Student: A tyrosine on a β-strand, with isoleucines and charged residues close by, marks this site on the 8-oxo-dGTP diphosphatase from Halobacillus.

The target sequence is: MDIGYTICFIKRDEEVLLLNRNSPPVQGMWNGVGGKMEKGETPLSSVQREVAEETNLFLDENLFQYKGTISWAIDGERAGGMEAFIVNIDDDGLYPTPVQIDEGILAWKDVSWILEKNNHGVSPMIPYYLHTLLNKKQEVHHHFTVHHGKIIEYIKGEERMHVVVP

The starting minibinder, 63 residues long, is: MLRPVSEEDLGITLRVYKFDGELVDPADVTLYVDEDDPDPDDFQAVFYDNGVRFVYYAHRVRQ

The two are predicted to dock like this:
């Protein structure tokens, strides 16, 4: 399996900067900023470049926190994945949205809205992994099995829940 | 090969939460040990929610 993409969630206060895509994948849905890694790039250099290209935010590399992977297997044939990052921005009000770009529309979205039950406006995998990605220090790997366009299995691995035996 | 086990077999009391914070009914959670895993304290908690199979990896810490 080749993890060839990056995704970044830029958080300000209780909002995350999302892109509503006007092209596949996840056309018409809100998703993180990112894209395909180019030859010779590390995940960090790729995500920094994609954020700069899509948002015009030129963020120092030490602001990007690696959070693990989001991977998938689709209909038993197509496998792929993304290296996932977050950035916390302390400065409030310095990036007004909405912003129209070639790839779609950027907007700050409330985390509470993103995570609402049955939110069909966001990419379908986001409700499964975003809370962990934003709030846990550890790198976590999230794996999805998709069949006929529907998630049928979600595996949360490599960071394990520790259960203390009395 | 995954073998079903009980909380009593593992000597634990486990609470499993969905990504939205809702507690999963303990009767709906199945626990497994992987007989091929060399660590006897590793186990999996498995449940279904709205047709989706969830698999959470866990590690038992003995006192």
């Amino acid at each position: 399996m080749d993890i060839g993409y990056t995704i970044c969630f830029i958080k300000r206060d209780e909002e995350v900067l999302l892109l509503n895509r006007n092209s596949p994948p996840v056309q018409g849905m809100w998703n993180g900023v990112g894209g395909k890694m180019e030859k010779g790039e590390t995940p960090l250099s790729s995500v920094q470049r994609e954020v700069a290209e899509e948002t015009n935010l030129f963020l120092d590399e030490n602001l990007f926190q690696y959070k693990g992977t989001i991977s998938w297997a689709i209909d038993g044939e197509r496998a792929g994945g993304m290296e996932a990052f977050i950035v916390n921005i302390d400065d409030d009000g310095l990036y007004p949205t909405p912003v129209q770009i070639d790839e779609g529309i950027l907007a700050w979205k409330d985390v509470s809205w993103i995570l609402e039950k049955n939110n069909h406006g966001v990419s379908p995998m986001i409700p499964y992994y975003l809370h962990t990605l934003l709030n846990k220090k550890q790198e976590v790997h999230h794996h999805f099995t998709v069949h006929h366009g529907k998630i049928i299995e979600y595996i949360k691995g490599e960071e394990r829940m520790h259960v203390v035996v009395p | 090969m995954l073998r079903p086990v009980s909380e009593e077999d593992l000597g634990i009391t486990l609470r499993v939460y969905k990504f939205d914070g809702e507690l999963v009914d303990p009767a709906d959670v199945t626990l497994y040990v992987d007989e091929d895993d060399p660590d006897p304290d590793d186990f999996q908690a498995v449940f279904y929610d709205n047709g989706v199979r969830f698999v959470y990896y866990a590690h038992r810490v003995r006192q």

How does the binder meet that tyrosine?

Tutor: Its fourth strand pairs, backbone to backbone, with the target strand carrying the tyrosine, Y154. Here, residues numbered above 100 are always the target's, and the rest are the binder's. All the structures are modeled, so every effect on binding is a prediction rather than a measurement.

Student: What does F54E/R62W do to the starting design?

Tutor: Predicted affinity falls sharply. On the fourth strand, F54 lies against target Y128 and Y154, while R62 only grazes V165. The mutant has no reliable placement on the target. Putting a charge against two aromatic rings is a plausible cause, but the changes are not tested separately. The start remains the current lead.

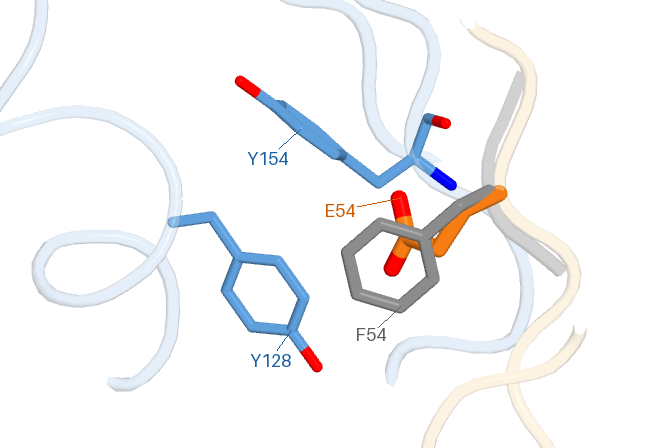
F54E is overlaid on the earlier pose near target Y128 and Y154, with the old side chain gray, the new one orange and target residues blue. These views use one predicted model apiece and draw its polar contacts as dashes; the text follows the consensus of the predictions, so the two can differ.

Student: And Q63R, at the binder's last residue?

Tutor: Predicted affinity holds level, so the change is not kept. Glutamine rests against target V164, whereas arginine only brushes V165. Binder R53 also gains packing against E153, with no evident net benefit.

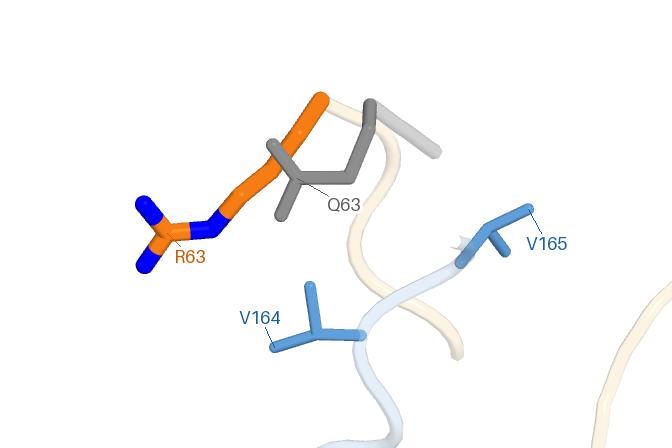
Q63R is shown with target V164 and V165.

Student: What about reversing a charge with D42R?

Tutor: This mutant is a far better predicted binder and becomes the current lead. On the third strand, D42 forms a salt bridge with target R160, while R42 instead lies along E158 and pairs with its charge. Binder Y57 gains contact with E158 and a backbone hydrogen bond to E159, and R53 packs against E153, although some contacts with V163 and V165 disappear. A long, positive side chain seems to suit this acidic stretch.

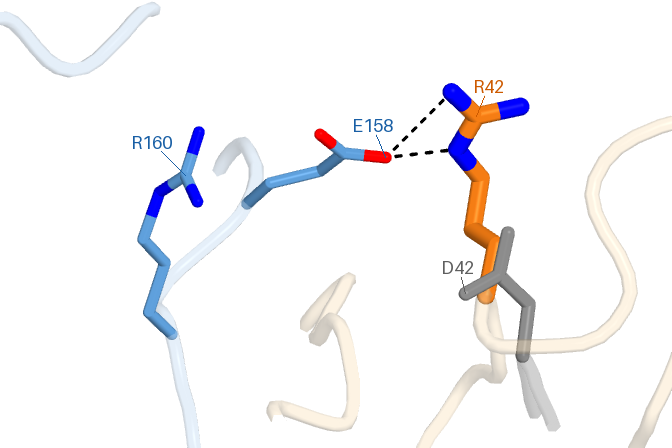
D42R is shown with target E158 and R160.

Student: How does F19P/Y57N fare on top of that?

Tutor: It outperforms the current lead in silico, and both changes carry forward. In a binder loop, F19 touches target P127 and Y128, whereas proline touches only Y128. On the fourth strand, N57 gives up the tyrosine's packing against I155 and E158, keeps its backbone bonds to K156 and E159, and adds a side-chain hydrogen bond to the K156 backbone. A stiffer loop or the added bond could help, but this mutant cannot separate them.

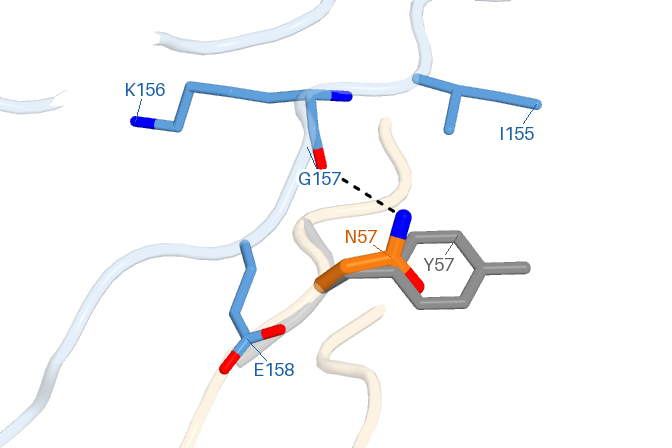
Y57N is shown with target I155, K156, G157 and E158.

Student: What happens with A58Y?

Tutor: Predicted affinity rises, making this the current lead. The alanine, on the fourth strand, contacts target M161. Tyrosine lies against E159 instead, and binder I12 picks up M161, while N57 loses its side-chain bond to K156. The ring may help by covering the nonpolar stem of the glutamate.

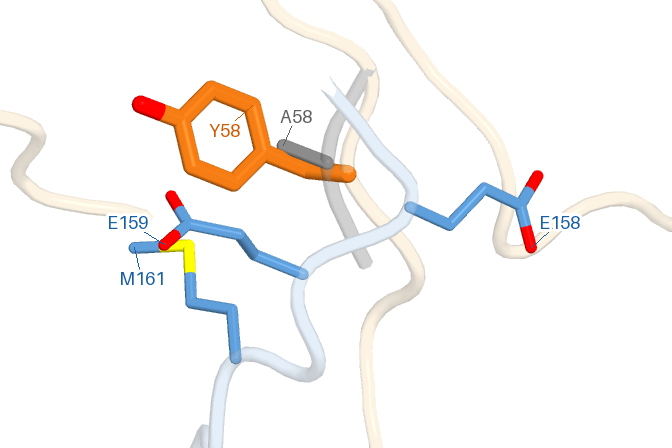
A58Y is shown with target E158, E159 and M161.

Student: And I12L?

Tutor: The computed effect is neutral, so I12 stays. In this loop, leucine loses the contact with target M161 and finds no lasting replacement, and binder Q63 loses a hydrogen bond to H162. Binder Y58 now reaches M161, which may compensate.

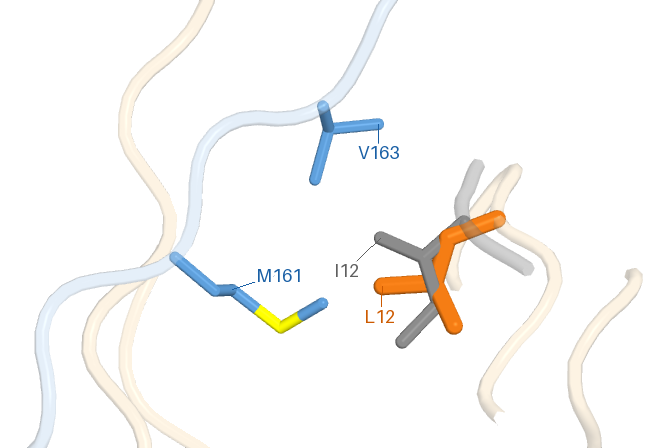
I12L is shown with target M161 and V163.

Student: What does V52W do?

Tutor: It is computed to be strongly unfavorable, and valine stays. Early in the fourth strand, V52 sits against target I151 and E153, while tryptophan contacts I151 and I152. The bulky ring may fit poorly where the strands pair, and valine naturally favors strands, though the contacts alone do not explain so large a loss.

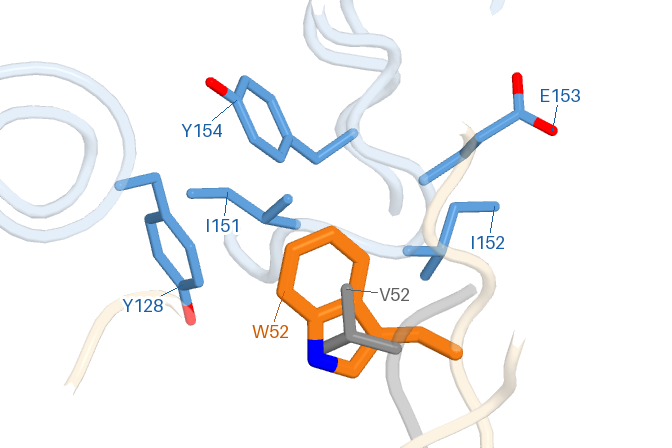
V52W is shown with target Y128, I151, I152, E153 and Y154.

Student: How does Q63R behave in the current lead?

Tutor: Again, predicted affinity is essentially unchanged. Here glutamine hydrogen-bonds to target H162, and arginine trades that for a glancing contact with V163. A bond at the chain's tip appears to be worth little. Q63 stays.

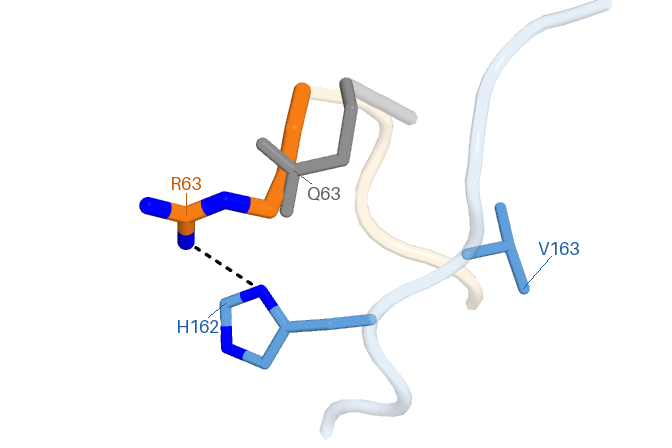
Q63R is shown with target H162 and V163.

Student: And H59R?

Tutor: The mutant is about as likely to bind, by the model, and is not kept. Both residues lie against target E158 and make backbone hydrogen bonds from the fourth strand to E159 and M161. Despite its charge, arginine adds no salt bridge.

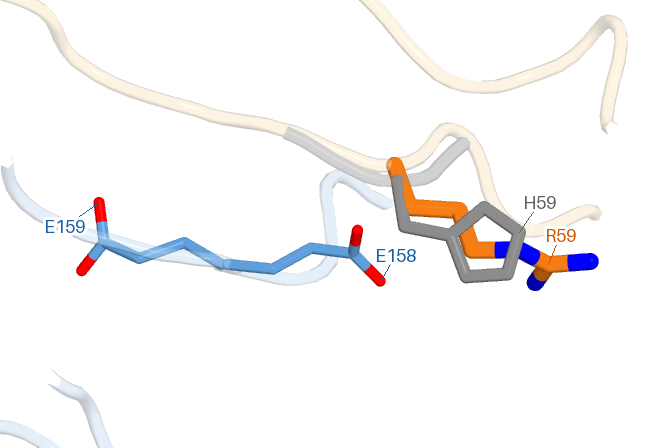
H59R is shown with target E158 and E159.

Student: What about S6T/H59Y?

Tutor: It matches the current lead in silico without replacing it. Loop position 6 has no persistent target contact as serine or threonine, and Y59 repeats the histidine's contacts. Position 59 probably works mainly through its backbone, which would explain its tolerance.

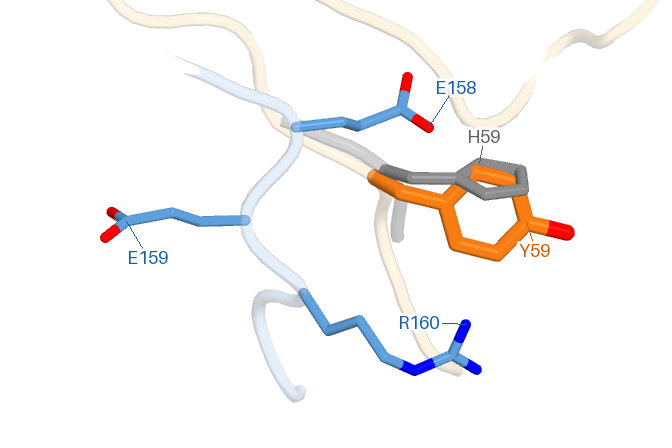
H59Y is shown with target E158, E159 and R160.

Student: How does F54M fare?

Tutor: It is an equally good predicted binder, so F54 stays. Methionine nestles against target Y128 and Y154 as phenylalanine does. An aromatic ring therefore seems dispensable if a flexible, hydrophobic side chain of similar size takes its place.

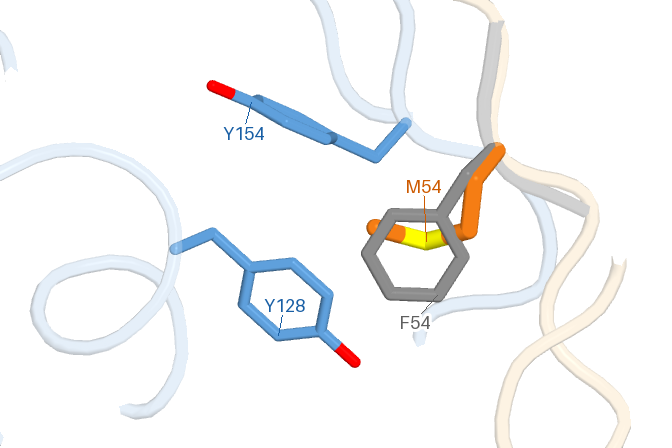
F54M is shown with target Y128 and Y154.

Student: What happens with P19F, which restores the starting residue?

Tutor: Predicted affinity falls, and proline is retained. Phenylalanine regains target P127 alongside Y128, and binder N57 recovers contacts with K156 and G157, so lost contacts do not explain the result. Proline may hold the loop in a helpful shape. This single change also suggests that F19P contributes to the gain from F19P/Y57N.

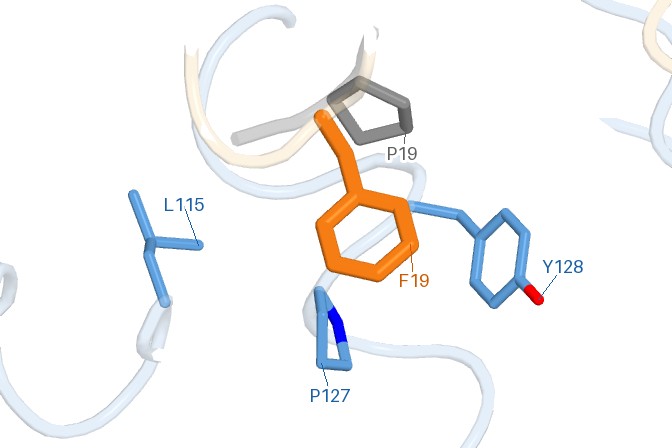
P19F is shown with target L115, P127 and Y128.

Student: And F54H?

Tutor: This mutant underperforms badly in silico and is set aside. Histidine keeps no stable contact with target Y128 or Y154, and the binder shifts. Its I12 and L14 leave M161, and R42 stops packing against E158. Since methionine is tolerated, the likely trouble is that histidine is too polar for this patch.

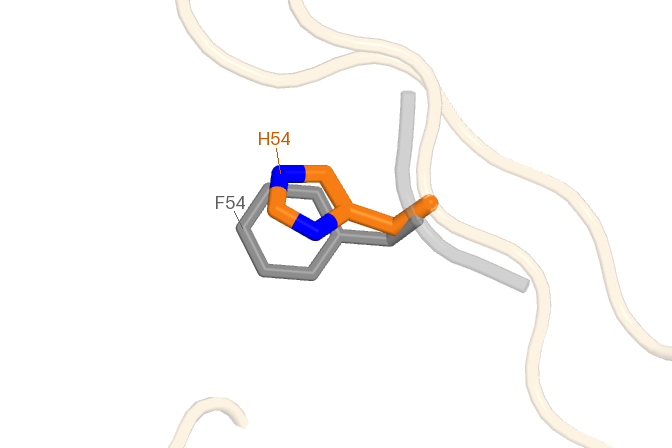
F54H is shown with the old binder overlaid on the new pose and no target residue close enough to draw.

Student: What does R42K do?

Tutor: Predicted affinity is steady, and R42 stays. Lysine preserves both the packing and the salt bridge with target E158. That supports the idea that this position needs reach and positive charge, which either residue supplies.

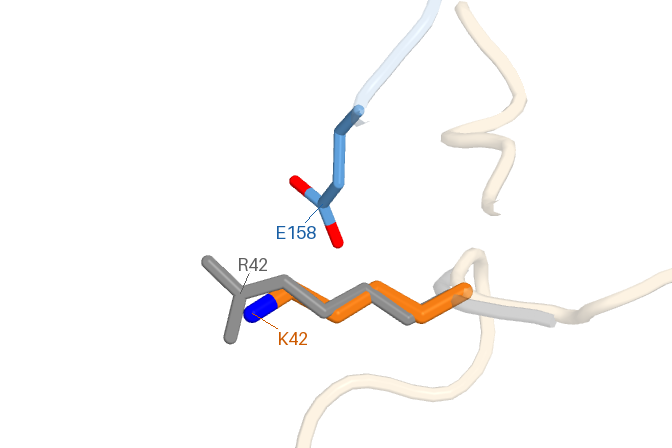
R42K is shown with target E158.

Student: How about T13S?

Tutor: It is computed to be neutral and is not kept. Either loop residue only skims target M161, so the threonine's extra methyl group apparently adds little.

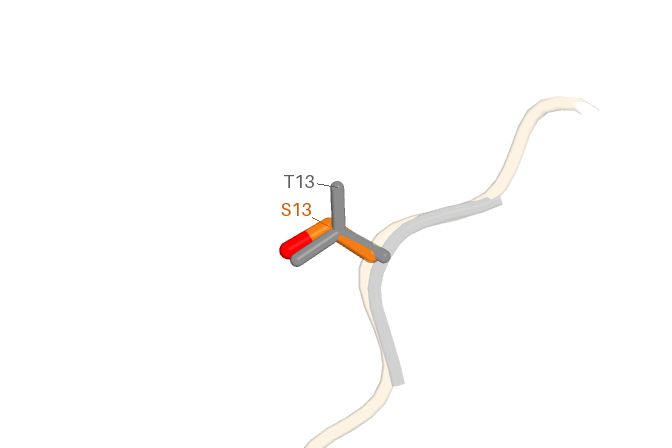
T13S is shown with no target residue close enough to draw.

Student: What comes of F54W/Y58F?

Tutor: The mutant is much less likely to bind, by the model, so neither change is kept. The binder moves, W54 fails to hold target Y128 and Y154, and F58 lies against I155 where Y58 meets E159. Binder Q63 also loses its bond to H162. Tryptophan may be too large at 54, but the lost hydroxyl at 58 could matter too.

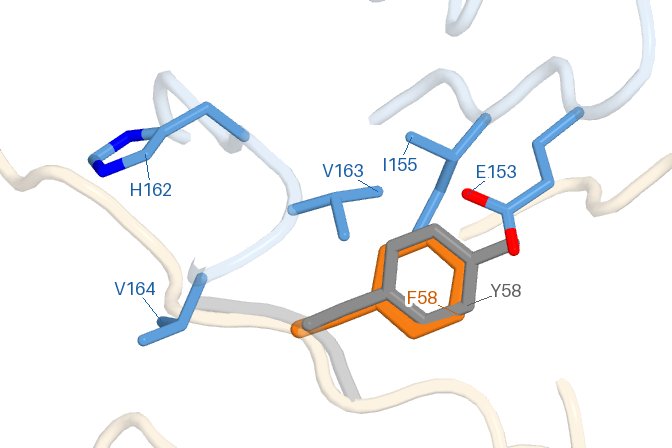
Y58F is shown with target E153, I155, H162, V163 and V164, with the old binder overlaid on the new pose.

Student: And R53P?

Tutor: Predicted affinity falls steeply, and R53 stays. On the fourth strand, arginine makes backbone hydrogen bonds with target I152 and Y154, while its side chain lies along E153 in a salt bridge. With proline, no convincing complex emerges. Proline lacks both the charge and a backbone NH, so it probably disrupts strand pairing as well as the bridge.

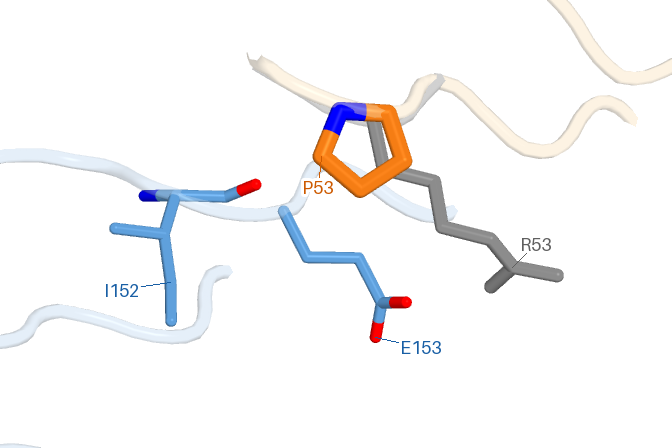
R53P is overlaid on the earlier pose near target I152 and E153.

Student: What does V55I do?

Tutor: It performs on a par with the current lead in silico, so valine remains. Isoleucine keeps the strand's backbone bonds to target Y154 and K156 and its contact with I155. It also reaches E153, without apparent benefit.

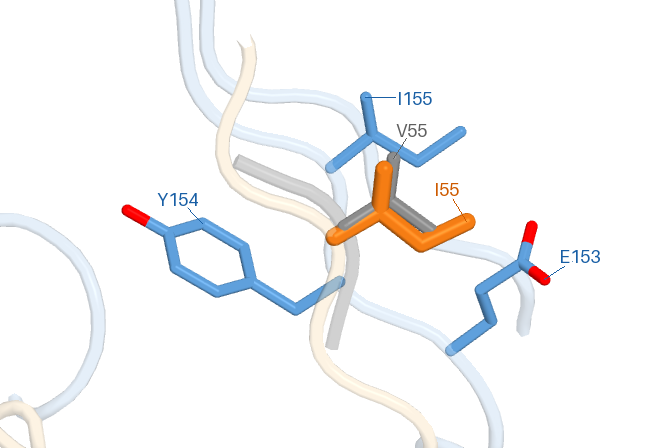
V55I is shown with target E153, Y154 and I155.

Student: How does R53L fare?

Tutor: It is a far poorer predicted binder and is not kept. Leucine retains the backbone bonds to target I152 and Y154 and still touches E153, but the salt bridge is gone. The binder shifts, losing R42's packing against E158 and Q63's bond to H162. Backbone pairing alone seems insufficient here, which points to the charge.

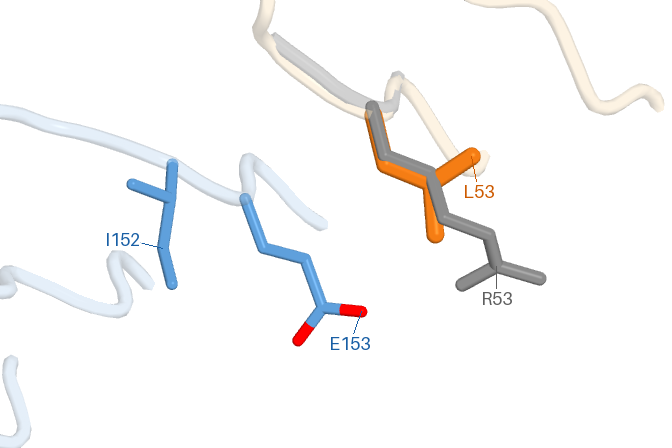
R53L is shown with target I152 and E153, with the old binder overlaid on the new pose.

Student: Which design ranks highest overall?

Tutor: The one carrying F19P/D42R/Y57N/A58Y. It is a far better predicted binder than the start, and its interface is modeled with confidence.

Its sequence is: MLRPVSEEDLGITLRVYKPDGELVDPADVTLYVDEDDPDPDRFQAVFYDNGVRFVYNYHRVRQ

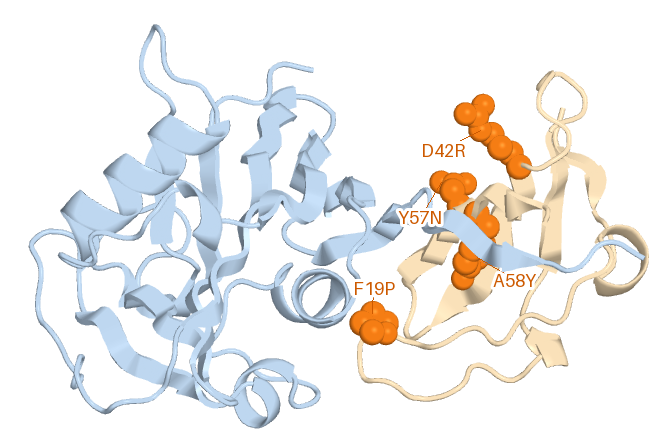
The whole final complex is shown with the target pale blue, the binder pale orange and the side chains that differ from the start as orange spheres.

Student: So what does this target want from a binder?

Tutor: The predictions favor a strand that pairs with the target from I152 to V163, through the backbones of binder positions 53, 55, 57, 59 and 61. They favor two positive charges as well: arginine at 53 for target E153, and arginine or lysine at 42 for E158. Position 54 does best with phenylalanine or methionine against Y128 and Y154. Compact valine is preferred to tryptophan at 52, tyrosine to alanine at 58, and proline to phenylalanine at 19. Asparagine fits at 57, though its own contribution is unresolved, and positions 6, 12, 13, 55, 59 and 63 tolerate the changes tried.

The predictions argue against aspartate at 42, great bulk at 52, proline or loss of charge at 53, and polar residues at 54. Tryptophan at 54 is also suspect, although it appears only alongside another change.